A binder for the glutaredoxin of Veillonellaceae has to deal with a chemically mixed surface. Methionine and leucine side chains lie beside charged groups on a helical stretch, while neighbouring loops present small, polar and hydrophobic residues. The problem is to cover the nonpolar parts without leaving polar groups deprived of both water and a partner.

The target has the sequence: MKLYVSHLCPECPPVLELIKEKGLNIPVVNITGSMPELKEFLHLRDTRPEFDSRRAGGYVGVPGLVTDEDTILFDEDLKKYLEAK

The starting design is a minibinder of 74 residues: SSFDELMDYVDREVAGFSRRNQRAARRVARRLAEATGSADEARDDFRALIRVVRESRLSDDEKEELFETMARNP

Folding the sequences together gives this model.
């Protein structure tokens, strides 16, 4: 699993707290923390079909979770996946 | 020069920003050029950054923090 967040994103702290509460050891990428982190995220956003609606709507797409099954989850689907761990 | 072209591009992209954020963005562009050694790569990196800035609806203070962070971590 890998979690993409931004330190400027107000929807990201509740997800980070959920991960901490469940004791999950998930790598976290802060897309606004460095250019390499931003470029990693934008490559994913530009190429993965799970981002289609966000690209079309002009949303950045954080928080975003890459699952162990190599799918990408957002919003309530993301939270449900983490709660089941 | 390629650097002058980079800075002209940056100036056009941020013309609507506050003066402090115009200065911060120019500093990011210089740091990107230094880190990559390429004005063309720096332009592509700056374009990626400005996409996120425009999509994120950031305040002037948040824009400045983001630009300062990227200048430190190009």
């Amino acid at each position: 699993m890998k979690l993409y967040v931004s330190h400027l994103c107000p929807e990201c702290p509740p997800v980070l707290e959920l991960i901490k509460e469940k004791g999950l050891n998930i790598p976290v990428v802060n897309i606004t923390g460095s250019m390499p982190e931003l470029k990693e995220f934008l490559h994913l956003r530009d190429t993965r079909p799970e981002f289609d609606s966000r690209r079309a709507g002009g949303y950045v797409g954080v928080p975003g979770l890459v699952t162990d099954e190599d799918t990408i989850l957002f919003d309530e689907d993301l939270k449900k996946y983490l709660e089941a761990k | 020069s390629s650097f002058d072209e980079l800075m002209d591009y940056v100036d056009r992209e941020v013309a609507g920003f506050s003066r402090r954020n115009q200065r911060a963005a120019r500093r990011v562009a210089r740091r990107l050029a230094e880190a990559t050694g390429s004005a063309d790569e720096a332009r592509d990196d700056f374009r990626a950054l400005i996409r996120v800035v425009r999509e994120s609806r950031l305040s002037d203070d948040e824009k400045e923090e983001l630009f300062e962070t990227m200048a430190r971590n190009p």

All structures and outcomes described here are computed, so they are plausible predictions that no measurement has confirmed.

The starting binder engages mainly through helices 3 and 4. Helix 3 meets target M35, L38 and L42 and forms salt bridges with target K39, R45 and D46. Helix 4 and its flanking loops reach target H7, L8 and the stretch from T32 to M35. Each variant is compared with the parent sequence, meaning the best design up to that point. Changes always refer to the binder, and target residues are marked as such.

L49V leaves predicted affinity about the same. In helix 3, leucine rests against target L38, whereas the shorter valine meets target M35, and binder V52 loses contact with target L42. One hydrophobic contact seems to substitute for another, and the parent sequence keeps L49.

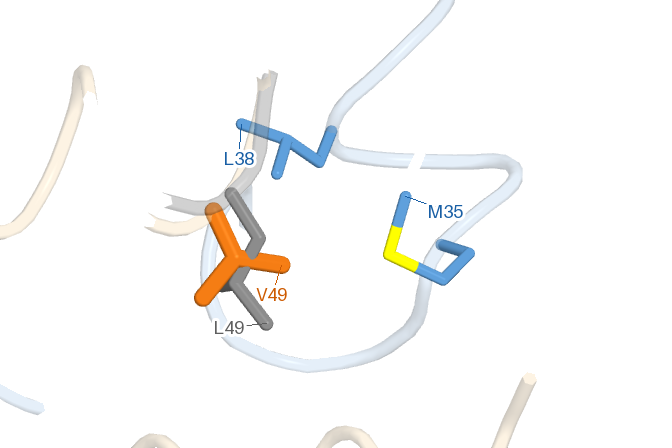
L49V is shown with target M35 and L38, with the old side chain in gray, the new one in orange and target residues in blue. Dashes in these pictures mark polar contacts in a single prediction; some don't hold up in repeat predictions, and the text doesn't count them.

A48D has a positive predicted effect. The alanine in helix 3 only grazes target L38 and L42, but aspartate lies against L42, which binder R51 now contacts too. Fuller coverage of this leucine may explain the gain, perhaps helped by a negative charge near target K39. The change is carried forward.

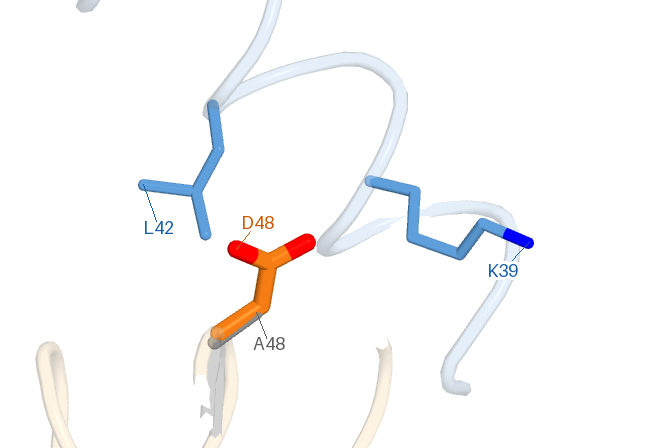
A48D is shown with target K39 and L42.

E62D is neutral in silico and is not retained. Either acid at this helix 4 position makes only marginal contact with target L8, and a new contact between binder R57 and target Y59 brings no evident benefit.

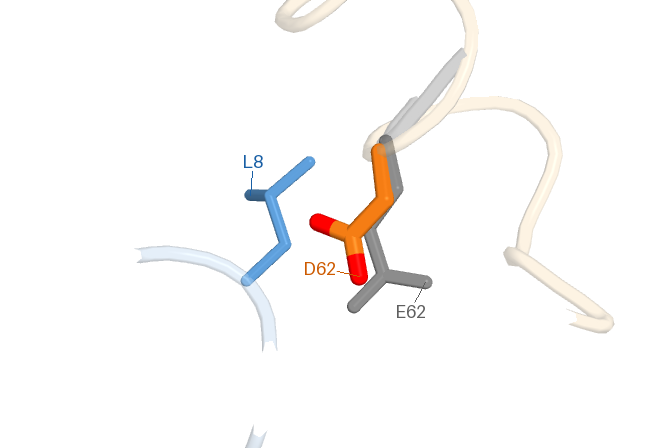
E62D is shown beside target L8.

With D45S/L49Y, predicted affinity decreases. In helix 3, serine still touches target M35 but replaces the salt bridge to target K39 with a hydrogen bond, while tyrosine keeps the contact with target L38. New contacts form around target G58 to V60, but others disappear, including the hydrogen bond from binder E65 to target H7. Either the lost charge pair or the bulkier ring could be responsible, and neither change is kept.

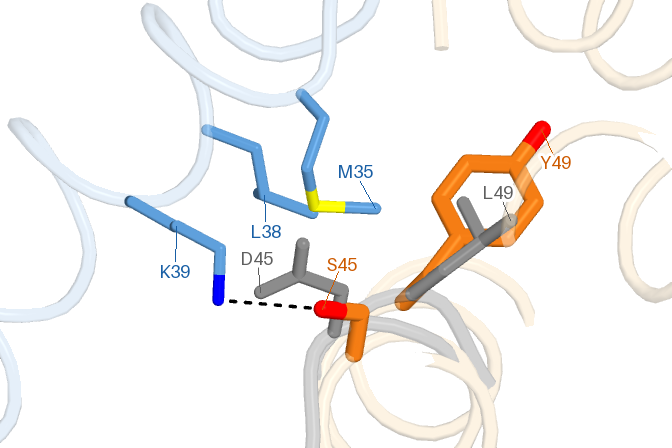
D45S/L49Y is shown with target M35, L38 and K39.

L66E/M70F underperforms the parent sequence in silico and is set aside. In helix 4, position 66 gives up target T32, touches target L8 and hydrogen bonds to target H7, while binder E65 loses its own bond to that histidine. Phenylalanine retains the partners of M70. A carboxylate may be costly to accommodate at position 66, although this pair alone cannot separate the changes.

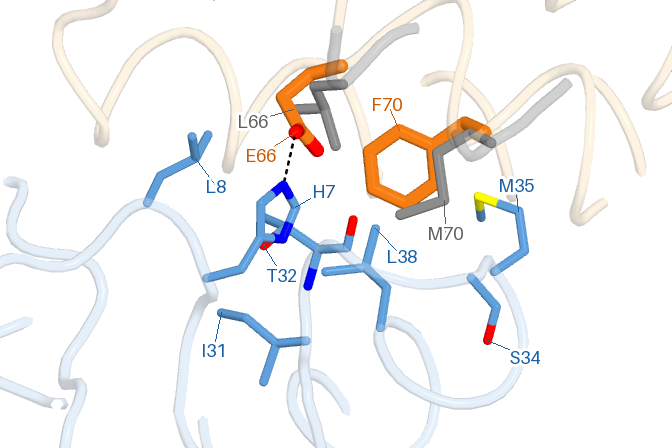
L66E/M70F is shown with target H7, L8, T32, M35 and L38 among the surrounding residues.

L66T makes no appreciable difference to predicted affinity, so leucine stays. Threonine only skims target L8 and T32, while binder E62 gains contact with that leucine. The contact between binder L66 and target T32 therefore appears dispensable.

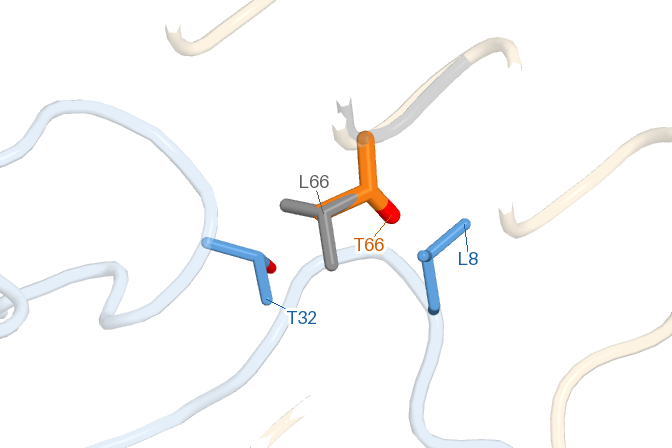
L66T is shown with target L8 and T32.

For E65D/L66A, predicted affinity increases. The shorter acid preserves the hydrogen bond to target H7 and also lies against target L8, while alanine relinquishes target T32. Binder E62, T69 and V52 gain contacts with target L8, H7 and V60, respectively, although binder D45 retains only its salt bridge with target K39 rather than close packing there. Smaller side chains may let helix 4 fit the target loop better, but neither change can take the credit alone. Both enter the parent sequence.

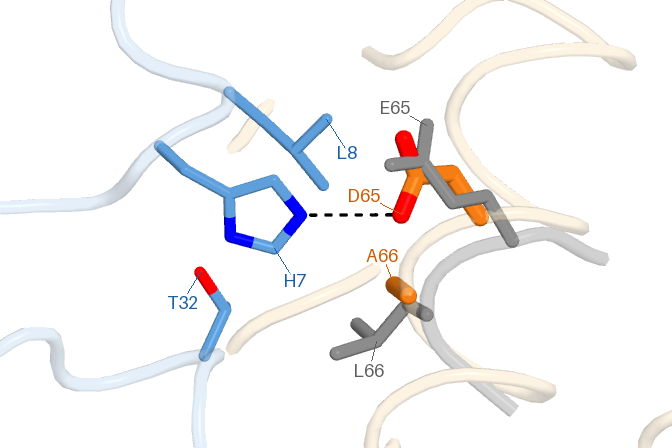
E65D/L66A is shown with target H7, L8 and T32.

E55F/N73V has a strongly negative predicted effect and is discarded. Phenylalanine in helix 3 touches target G58 and V60 but cannot keep the salt bridge to target R45. In the binder's terminal loop, N73 had touched target S34, hydrogen bonded to the backbone of target G33 and made a main-chain hydrogen bond with target M35. Valine holds no lasting contact. Losing this polar anchor is a plausible cause, though the aromatic ring may contribute.

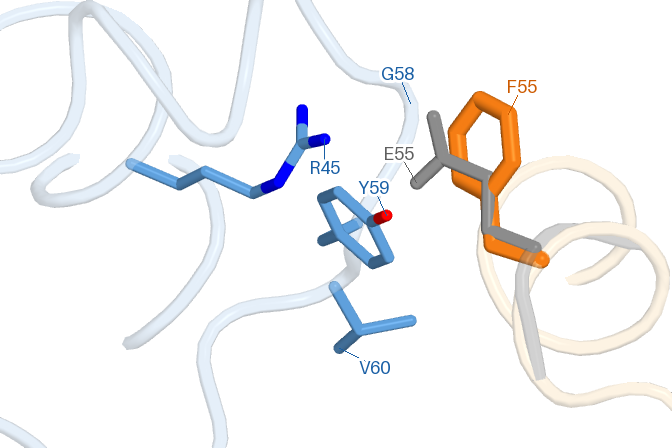
The E55F change is shown with target R45, G58, Y59 and V60.

E62S performs on a par with the parent sequence in silico and is not adopted. Serine largely withdraws from target L8, suggesting that neither the reach nor the charge of binder E62 matters much.

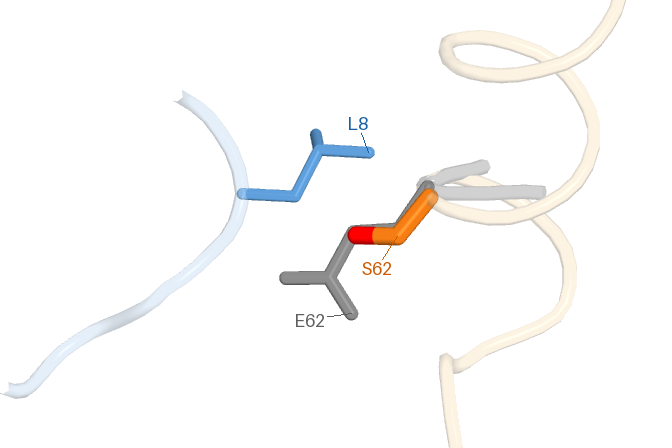
E62S is shown beside target L8.

M70F on its own has a neutral predicted effect, and methionine is retained. Both side chains cover target T32, S34, M35 and L38, although with the ring present binder L49 shifts from target L38 to M35. This tolerance points to L66E as the likelier liability in the earlier pair, with the caveat that the parent sequence has since changed.

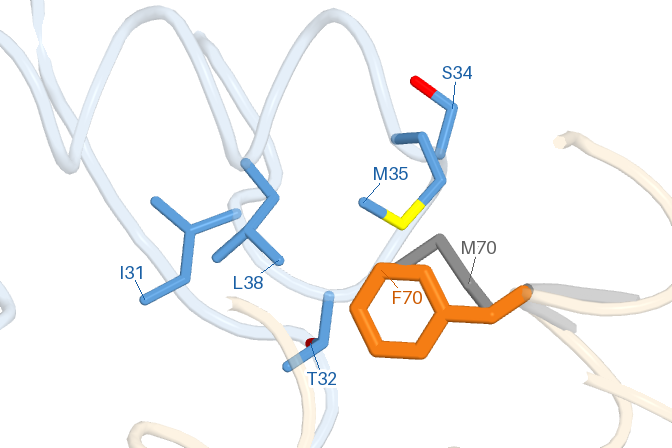
M70F is shown with target I31, T32, S34, M35 and L38.

E62D, now in the background containing D65 and A66, again leaves predicted affinity unchanged. Aspartate maintains the contact with target L8, and a salt bridge appears between binder D48 and target K39 without a discernible advantage. The parent sequence keeps E62.

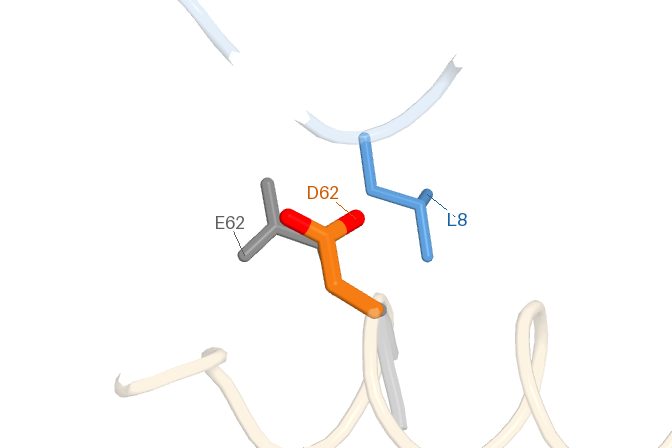
E62D is shown next to target L8.

With D45Y/P74W, predicted affinity decreases sharply, and the pair is dropped. In the parent sequence, D45 touches target M35 and pairs with target K39, while the terminal P74 brushes target M35 and P36. The variant cannot be placed reliably on the target, so its contacts offer no explanation. Tyrosine necessarily removes the charge at position 45, but either large ring could also be hard to accommodate.

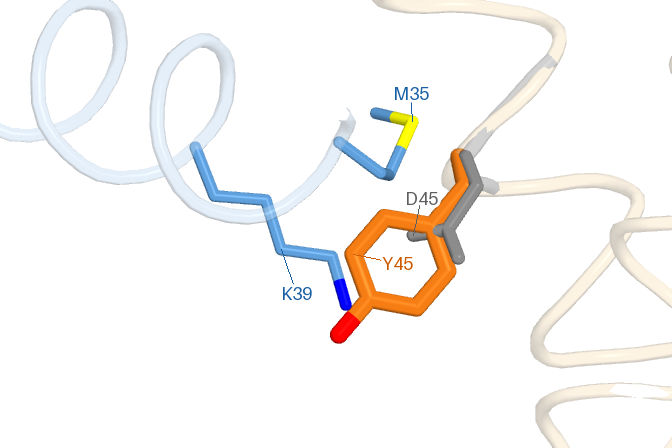
The D45Y change is shown with target M35 and K39, with the variant laid onto the pose of the earlier design.

E55L outperforms the parent sequence in silico and is carried forward. Leucine keeps the contact with target G58 while giving up the salt bridge to target R45. Elsewhere, binder D48 pairs with target K39, and binder V52 loses target V60. A nonpolar side chain may suit the surface at this glycine better than a carboxylate, which is costly to strip of water. The result also suggests that the broken salt bridge was not the main problem in E55F/N73V.

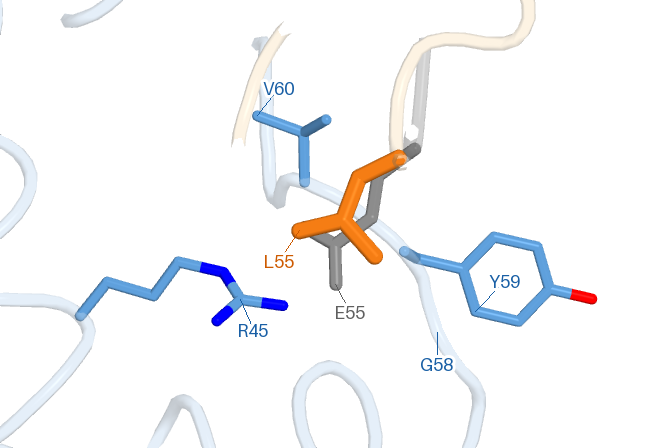
E55L is shown with target R45, G58, Y59 and V60.

S56M/M70F yields no net change in predicted affinity and is not kept. Serine in helix 3 scarcely reaches target V60, whereas methionine contacts target S6, L8, C9 and V60. Phenylalanine again retains the partners of M70, with binder L49 moving to target M35, and the bridge from binder D48 to target K39 is lost. Gains and losses may cancel, and a broader interface need not be a better one.

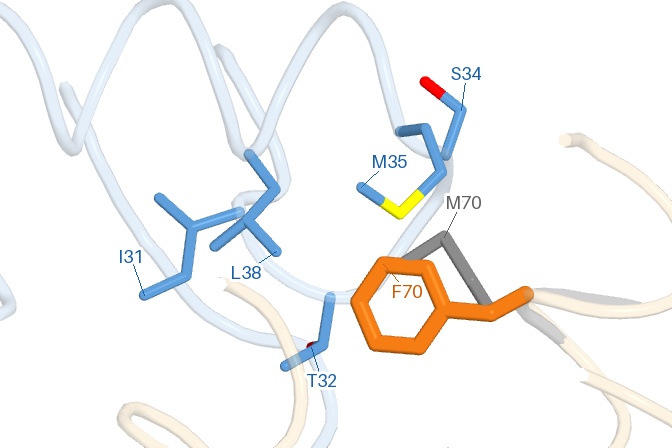
The M70F change is shown among target I31, T32, S34, M35 and L38.

R51K matches the parent sequence in silico, so arginine remains. Lysine in helix 3 preserves the salt bridge to target D46 and is likewise close to the positive charge of target R45. Its contact with target L42 lapses, as does the bridge from binder D48 to target K39, so neither appears essential.

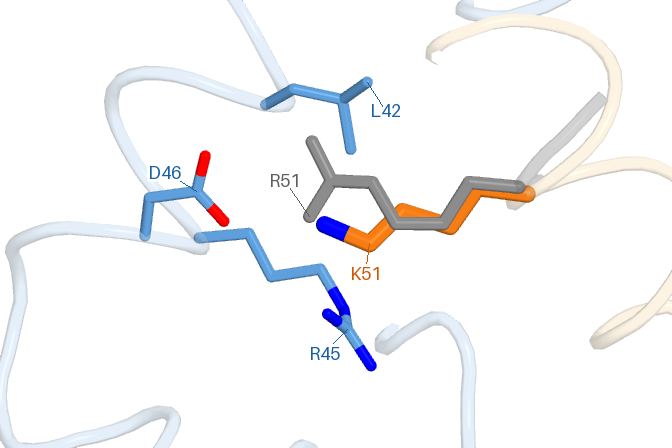
R51K is shown with target L42, R45 and D46.

For S56G, the predicted effect is neutral, and serine stays. Both residues lie at the fringe of target V60, and binder L58 loses contact with target L8 at no apparent cost. Position 56 seems to demand little of its side chain.

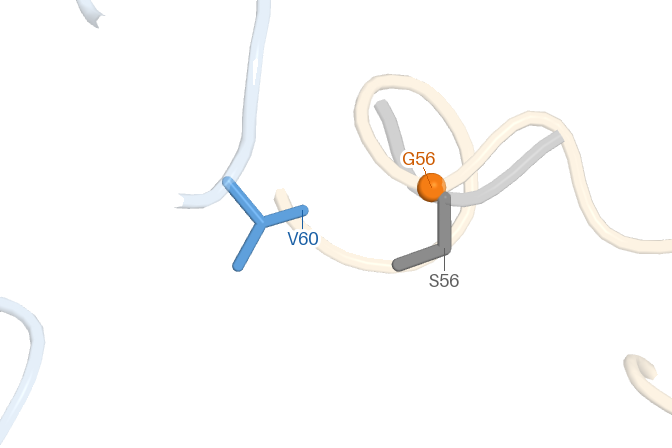
S56G is shown beside target V60.

L55D/T69L underperforms in silico by a wide margin and is rejected. Aspartate leaves target G58 and only grazes target V60. In helix 4, leucine keeps the contact that threonine made with target G33 but loses target H7. A penalty for a short acid at position 55 would agree with the outcome of E55L, but the contribution of T69L is not isolated.

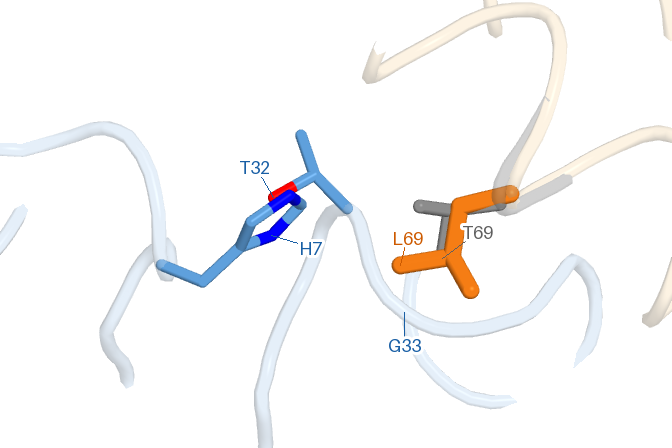
The T69L change is shown with target H7, T32 and G33.

The best design overall carries A48D/E55L/E65D/L66A and has the sequence: SSFDELMDYVDREVAGFSRRNQRAARRVARRLAEATGSADEARDDFRDLIRVVRLSRLSDDEKEDAFETMARNP

It far outperforms the starting design in silico, and its interface is predicted with confidence.

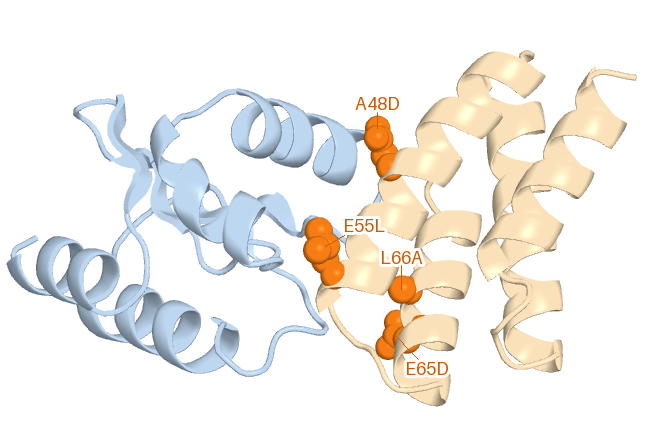
The final complex is shown with the target in pale blue, the binder in pale orange and the side chains that differ from the start as orange spheres.

The predictions favor a hydrophobic centre in which binder L32, L49, V52 and M70 cover target M35, L38 and L42, with valine tolerated at position 49 and phenylalanine at 70. Around it they favor complementary charges: acids at binder positions 45 and 48 facing target K39, and arginine or lysine at 51 facing target D46. At position 55, leucine against target G58 is preferred to glutamate, despite the salt bridge that glutamate can make.

Along the target's loops, the favored arrangement combines binder D65, bonded to target H7, with a small A66, keeps T69 against target H7 and G33, and retains N73 for its hydrogen bonds to the target backbone. Positions 56 and 62 are permissive. The predictions disfavor combinations that remove the acid at 45 while adding aromatic bulk, replace N73 or T69 with hydrophobic residues, or introduce an acid at 55 or 66, although each of these cautions rests on paired changes.